# Side-chain recognition between a minibinder and an SGNH hydrolase domain

The target is an SGNH hydrolase-type esterase domain-containing protein from Enterococcaceae, possibly represented here by a single domain.

Target sequence: MKKIILFGDSITAGYKNGEIDIVLNTKIEQLLNKKVTIINAGIPGDTSKGAISRYQDHVMSYEPDIVTIFFGANDAEKLSGISLLQYEENLTYLVEQIGAKKVVLIGPPYAHQMMYRNERPLVDLMQYNNAAQRVAKLFNISYIDLLGEMIASETPTSYLQSDGLHFSEDGYNLLAKLIVDTIKERV

The site combines helical surface, including target L122, V123, M126 and I151, with loops bearing Y110, H112 and S153. A 67-residue minibinder meets it mainly through the first two of its own helices.

Starting binder sequence: MEEEEYEELLEEYRQFLKKGGKHFPKEELKAIYERFIEDLEEEVPPEYFEAFAKELEEDYREILAER

A model of the two together, with the target as the first chain:
């Protein structure tokens, strides 16, 4: 039975209406239609910097077959103190330590620009997305351009809760589908 | 930033608008467009900015006209 680690922040953790939920695990399991073990290693508010401090205990200790690395939304926040270069270096380190053959890298999502123009400006989210994509290219690993997928749909804002940041049911349907499409031949 | 990098920045914003611009409500599209213009003004030397802003404005107006 393949073991999958979902390594990320509040979106990975299934943050919804002030609570954490295994919604992402559930949707991935349903779409795979196979027996897999999915471990959720999402922590609300976490960043690529926080990930470096915990990847041994929260990821490597499980001896996973596949790891999704999904950070950036909080890194790109103006007050995080994590520069674009530091984010890129942190992801590079994580991929090296976890092992490129196991990794699927997911870029930061869109955040509602009427609500987050100053805190998570779109131009910054795009730069951090580009950095994550460069890391994926460097290691020749799968990359999920989540921002690009969200804006390609007819109603990008329907993927977000009323807070303009956390995912709606439709947002989790999209994210789960993108993950499954990427990993289904590997499970 | 070199001239090639300035052109790549403009192209990135144009591709974003081309790919996703028609999918946003008018007010959010305006916020996105204005942010791209502000960023171009901050990042691109004045001798390039006017021409780049015109190109991005054309894309924005095209999207609005399709509505």
């Amino acid at each position: 039975m393949k073991k999958i680690i979902l390594f990320g922040d509040s979106i990975t953790a299934g943050y919804k209406n002030g609570e954490i939920d295994i919604v992402l695990n559930t949707k991935i399991e349903q779409l795979l239609n196979k027996k897999v073990t999915i471990i959720n290693a999402g922590i609300p508010g976490d960043t690529s910097k926080g990930a470096i401090s915990r990847y041994q205990d929260h990821v490597m200790s499980y001896e996973p077959d596949i790891v999704t690395i999904f950070f950036g939304a909080n890194d790109a926040e103006k007050l995080s103190g994590i520069s674009l270069l530091q984010y890129e270096e942190n992801l590079t380190y994580l991929v090296e330590q976890i092992g490129a053959k196991k990794v699927v890298l997911i870029g930061p999502p869109y955040a509602h620009q009427m609500m987050y123009r100053n805190e998570r400006p779109l131009v910054d989210l795009m730069q951090y997305n580009n950095a994550a994509q460069r890391v994926a290219k460097l290691f020749n690993i799968s990359y999920i351009d989540l921002l690009g997928e969200m804006i390609a749909s007819e109603t990008p804002t329907s993927y977000l809760q009323s807070d303009g940041l956390h995912f709606s049911e439709d947002g989790y349907n999209l994210l789960a589908k993108l993950i499954v499409d990427t990993i289904k031949e590997r499970v | 930033m070199e001239e090639e990098e300035y052109e790549e920045l403009l192209e990135e914003y144009r591709q974003f608008l081309k790919k996703g611009g028609k999918h946003f409500p008018k007010e959010e599209l305006k916020a996105i467009y204005e942010r791209f213009i502000e960023d171009l003004e901050e990042e691109v030397p004045p001798e390039y900015f006017e021409a780049f802003a015109k190109e991005l404005e054309e894309d924005y107006r095209e999207i609005l006209a399709e509505r």

All structures and outcomes here are model predictions, untested by experiment. Each trial is compared with the running best, initially the starting design. Edits are always to the binder, and the residues they contact belong to the target.

1. The first edits are H23L, E28A and I32M. In helix 1, H23 hydrogen-bonds to the target backbone at I151 and S153. In helix 2, E28 hydrogen-bonds to Y110, H112 and the Q113 backbone, while I32 rests against Y110, Q113 and L122. The result is a large predicted loss, with no reliable placement on the target. Neither leucine nor alanine has a side chain that forms hydrogen bonds, a plausible cause.

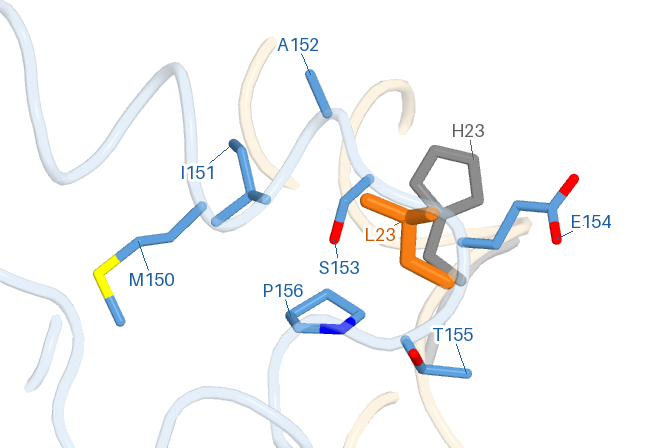
H23L overlaid on the earlier pose near I151, S153 and P156, with the old side chain gray, the new one orange and target residues blue. Throughout, dashed lines are the polar contacts of just the one model drawn; the text follows the consensus of the predictions, so the two can differ.

2. I32V shortens the side chain lying against target Y110, Q113 and L122, and E38A replaces the helix 2 glutamate that pairs with R117. The combination is predicted to be severely damaging, and its binding mode is uncertain. Reduced packing, the missing salt bridge or both could be responsible.

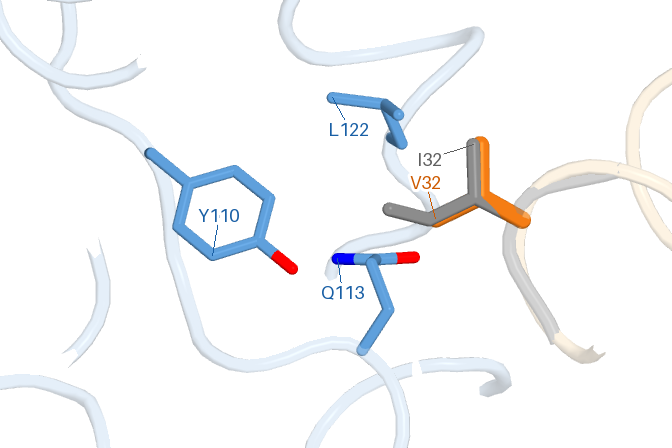
I32V overlaid on the earlier pose beside target Y110, Q113 and L122.

3. This trial combines F24L, A31I and E38N. Loop residue F24 sits against target Y110, I151 and P156; A31 in helix 2 grazes Q113, M114 and R117; E38 pairs with R117. The variant is far inferior by the score and has no dependable pose. Leucine may cover less of the nonpolar patch than an aromatic ring, and asparagine cannot form a salt bridge.

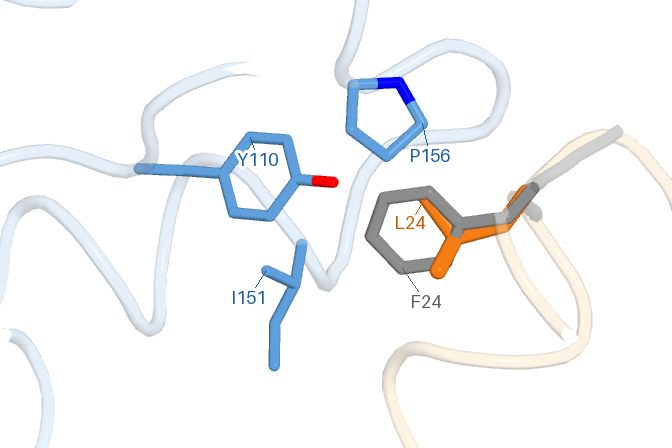
F24L overlaid on the earlier pose among target Y110, I151 and P156.

4. G20Y and H23N both alter helix 1, where G20 scarcely reaches target I151 and H23 bonds to the backbone of I151 and S153. The pair is predicted to be tolerated, with essentially no change, and the running best stands. Y20 packs against I151 and A152, and the N23 amide preserves histidine's backbone bonds. Elsewhere, the F16–L147 and K19–I151 contacts and the E28–H112 hydrogen bond disappear, perhaps offsetting the added packing.

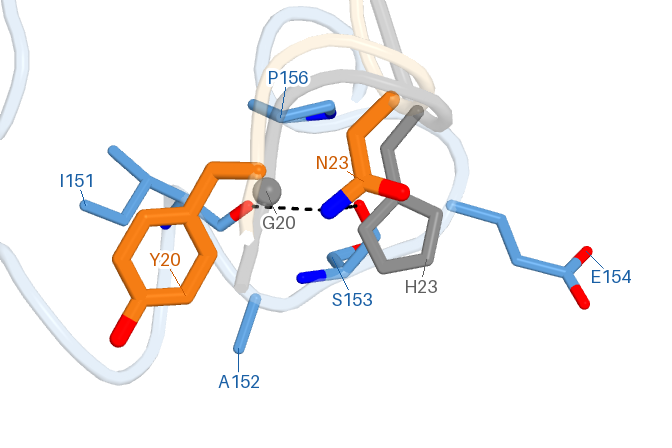
H23N and G20Y beside target I151, A152, S153 and P156.

5. Next come F16M, E28Q and F36W. F16 in helix 1 lies on target L122, M126, L147 and I151, and F36 in helix 2 on L122, V123 and M126. E28 bonds to Y110, H112 and Q113. This is expected to be a much weaker binder, and no convincing complex emerges. Though conservative, the edits may upset both the nonpolar fit and a polar network suited to a carboxylate.

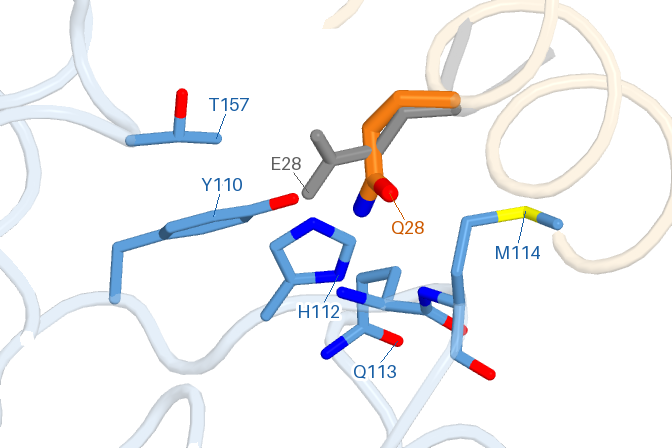
E28Q overlaid on the earlier pose near target Y110, H112 and Q113.

6. E12F and E27L exchange acids for hydrophobic residues. E12 in helix 1 touches target M126 and hydrogen-bonds to N130; E27 in helix 2 leans on M114. A large predicted loss follows, leaving the pose unresolved. Both positions neighbor methionines that might welcome nonpolar partners, so the contacts offer no clear explanation.

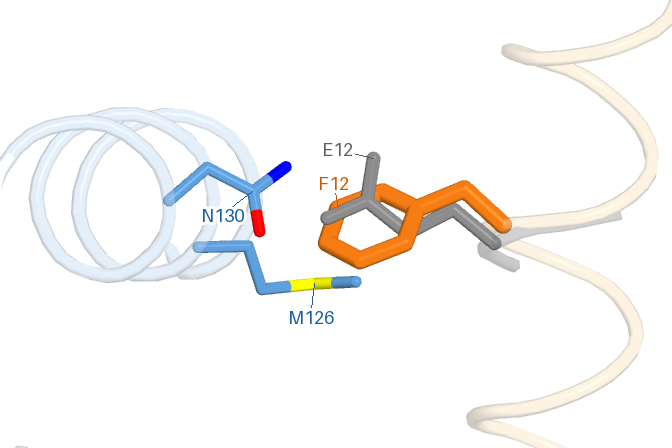
E12F beside target M126 and N130.

7. The edits are F16W, A31D and R35F. F16 fills the patch around target L122 and M126, and A31 is barely within reach of Q113, M114 and R117. R35 in helix 2 touches V123 and lies near the like-charged K78. The variant is far inferior by the score, with no trustworthy docking. The larger rings may crowd the interface, outweighing any relief of charge repulsion.

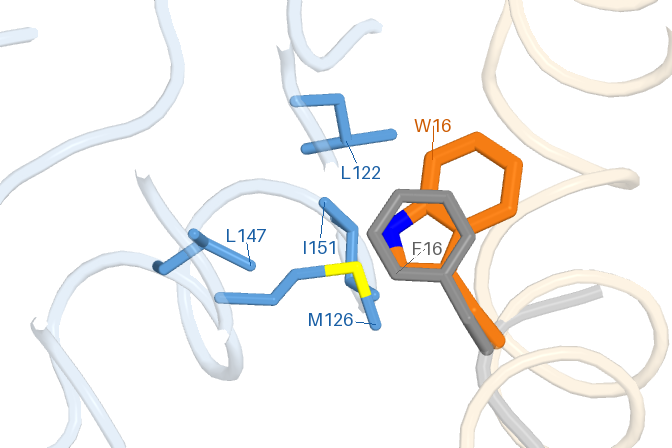
F16W overlaid on the earlier pose among target L122, M126, L147 and I151.

8. E12M is tried with F36I and I63V. E12 contacts target M126 and N130, F36 covers L122, V123 and M126, and I63 in helix 3 has no persistent target partner. Together they are predicted to be highly damaging, and the binder finds no settled position. Losing the F36 ring could leave a packing gap, although the edits cannot be separated.

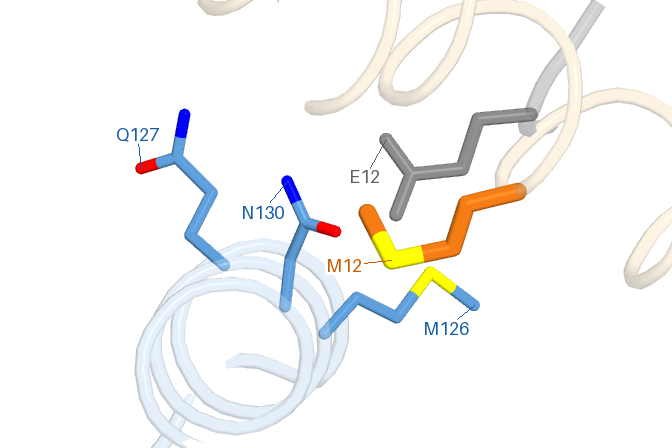
E12M near target M126, Q127 and N130.

9. F16I, F24D and E38M replace, respectively, the ring on target L122 and M126, the ring between Y110 and P156, and the salt-bridge partner of R117. The variant is expected to be a far weaker binder, and its orientation is undetermined. Aspartate seems especially ill suited to position 24, since burying a charge against nonpolar groups is costly.

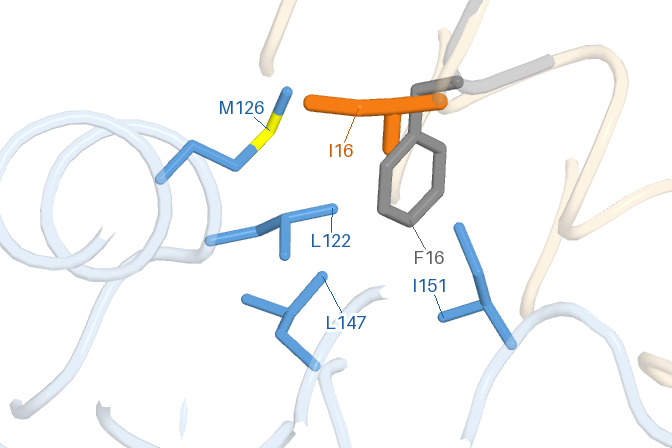
F16I overlaid on the earlier pose among target L122, M126, L147 and I151.

10. E28K, I32D and E34L all fall in helix 2. E28 bonds to target Y110, H112 and Q113, I32 packs against L122 and its neighbors, and E34 only brushes R117. The predicted loss is large, with no credible pose. Lysine cannot accept hydrogen bonds as glutamate does, and aspartate would bring charge against L122; either could be disruptive.

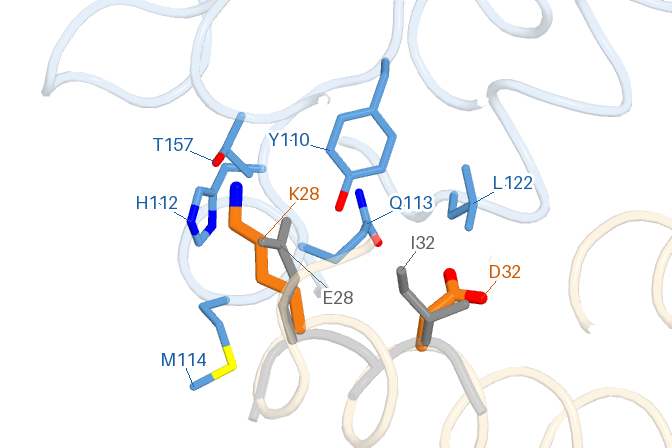
E28K and I32D overlaid on the earlier pose near target Y110, H112, Q113 and L122.

11. This trial joins E12M, H23N and A31V. E12 contacts target M126 and N130, H23 bonds to the I151 and S153 backbone, and A31 skims Q113, M114 and R117. The predicted gain is large, and all three edits enter the running best. M12 keeps the M126 contact without the N130 bond, N23 adds a backbone bond to A152, and V31 packs against the residues alanine hardly reached. F16 loses touch with L147. Closer packing and a well-placed amide probably help, but no edit earns sole credit: E12M and H23N both appeared earlier in combinations that brought no gain.

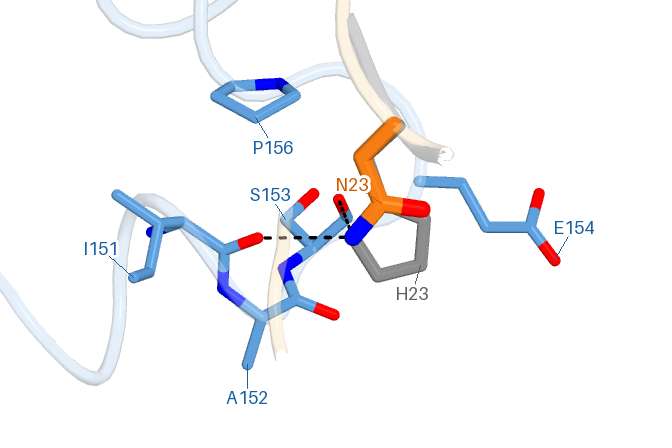
H23N beside target I151, A152, S153 and P156.

12. G20Q and E28R are applied to this new running best, in which G20 has only marginal contact with target I151 and E28 bonds to Y110, H112 and Q113. The variant is far inferior by the score and cannot be placed with confidence. Arginine, long and positively charged, is probably a poor substitute for a hydrogen-bond acceptor here.

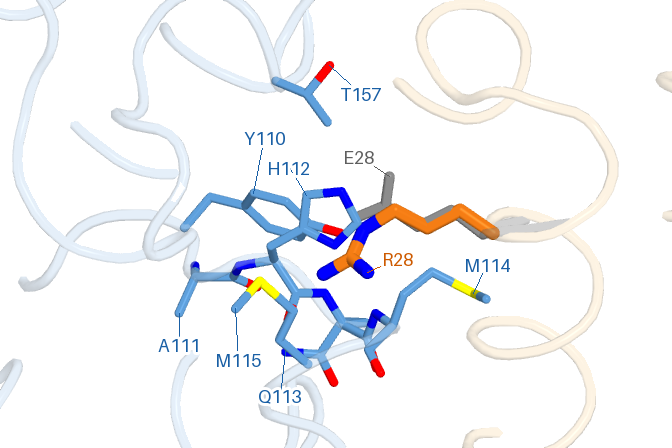
E28R overlaid on the earlier pose near target Y110, H112, Q113 and M114.

13. F16V, E28V and R35Q come together. F16 packs against target L122, M126 and I151, E28 makes its bonds around H112, and R35 touches V123. The set is predicted to be strongly damaging. V16 retains only M126, V28 only M114, and N23 loses its I151 bond and S153 packing. Q35 hydrogen-bonds to Q113 and the L122 backbone and touches P121, but this apparently cannot make up for the contacts the valines give up.

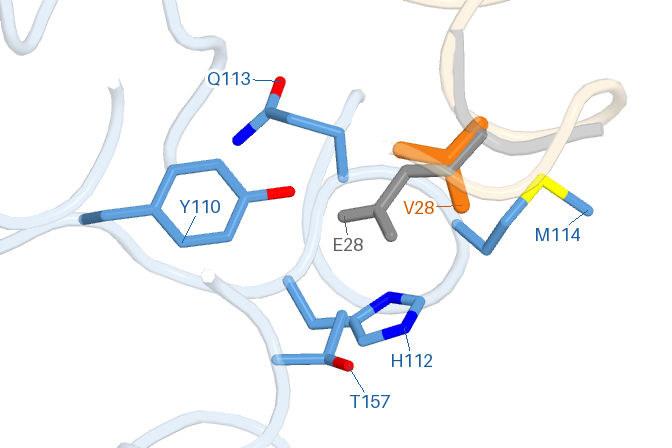
E28V near target Y110, H112, Q113 and M114.

14. R35Q is paired with E43K, also in helix 2. R35 rests on target V123, whereas E43 has no lasting target contact. The pair is predicted to be advantageous, a clear gain, and both edits join the running best. Q35 again bonds to Q113 and the L122 backbone and packs against P121, while K43 makes no steady contact. The amide, able to donate and accept hydrogen bonds, is the likelier contributor, though an indirect effect of K43 remains possible.

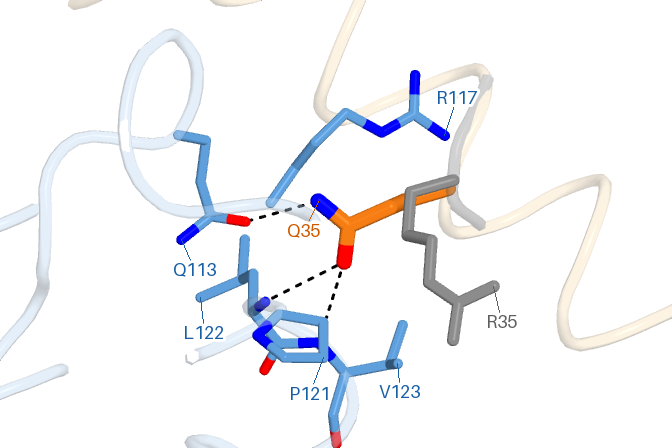
R35Q among target Q113, P121, L122 and V123.

15. The edits are F16E, I32L and Q35I. F16 lies on target L122, M126 and I151, I32 on Q113 and L122, and Q35 bonds to Q113 and the L122 backbone. This is expected to be a much weaker binder. E16 loses L122, L32 keeps the same partners, and I35 packs against Q113, R117 and V123 without hydrogen bonds. N23 loses its bonds to I151 and A152. A new E34–R117 salt bridge and K19–I151 contact seem insufficient to offset the lost bonds and the charge on a nonpolar patch.

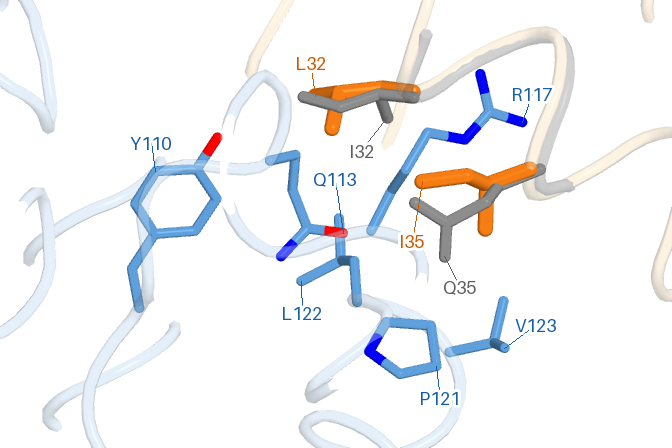
Q35I and I32L near target Q113, R117, L122 and V123.

16. G20F accompanies E28R. G20 lies at the fringe of target I151, and E28 bonds to Y110, H112 and Q113. The outcome is a large predicted loss, without a well-defined complex. The charge reversal shared with trial 12 is the natural suspect, particularly as trial 4 accommodates a ring at position 20, but it is never tried alone.

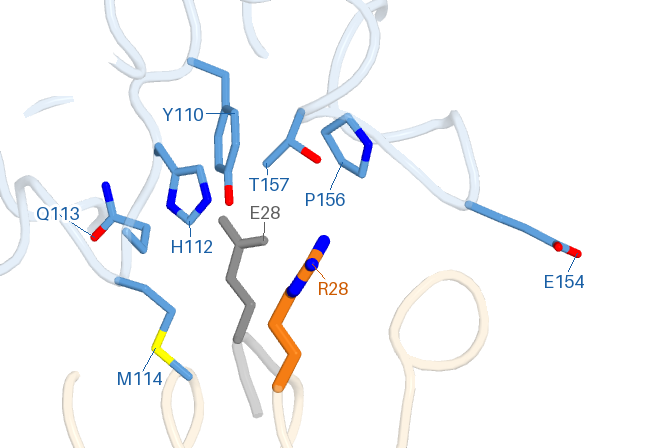
E28R near target Y110, H112, Q113 and M114.

The overall best is the design from trial 14, carrying E12M, H23N, A31V, R35Q and E43K. It is far superior to the start by the score, and its interface is predicted with confidence.

Final binder sequence: MEEEEYEELLEMYRQFLKKGGKNFPKEELKVIYEQFIEDLEEKVPPEYFEAFAKELEEDYREILAER

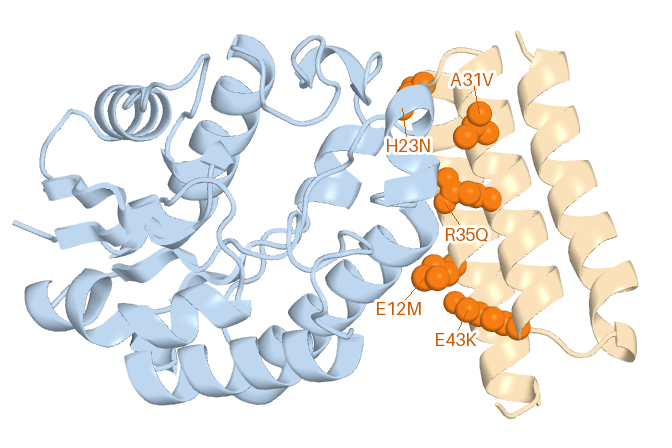
The final complex, with the target pale blue, the binder pale orange and side chains differing from the start as orange spheres.

For this target, the predictions favor nonpolar packing flanked by well-placed hydrogen bonds. Binder M12, Y13, F16 and F36 cover the helical patch formed by target L122, V123 and M126, while F24 lies against Y110, I151 and P156. The branched side chains V31 and I32 pack around target Q113. Among polar positions, the predictions favor glutamate at 28 for target Y110, H112 and Q113, a compact amide at 23 for the I151–S153 backbone, and glutamine at 35 for Q113 and the L122 backbone.

They disfavor replacing the phenylalanines at 16, 24 and 36, putting charge at 16, 24 or 32, removing or reversing the charge at 28, and placing hydrophobic residues at 23 or 35. Because every trial combines edits, these preferences are inferences from the overall pattern.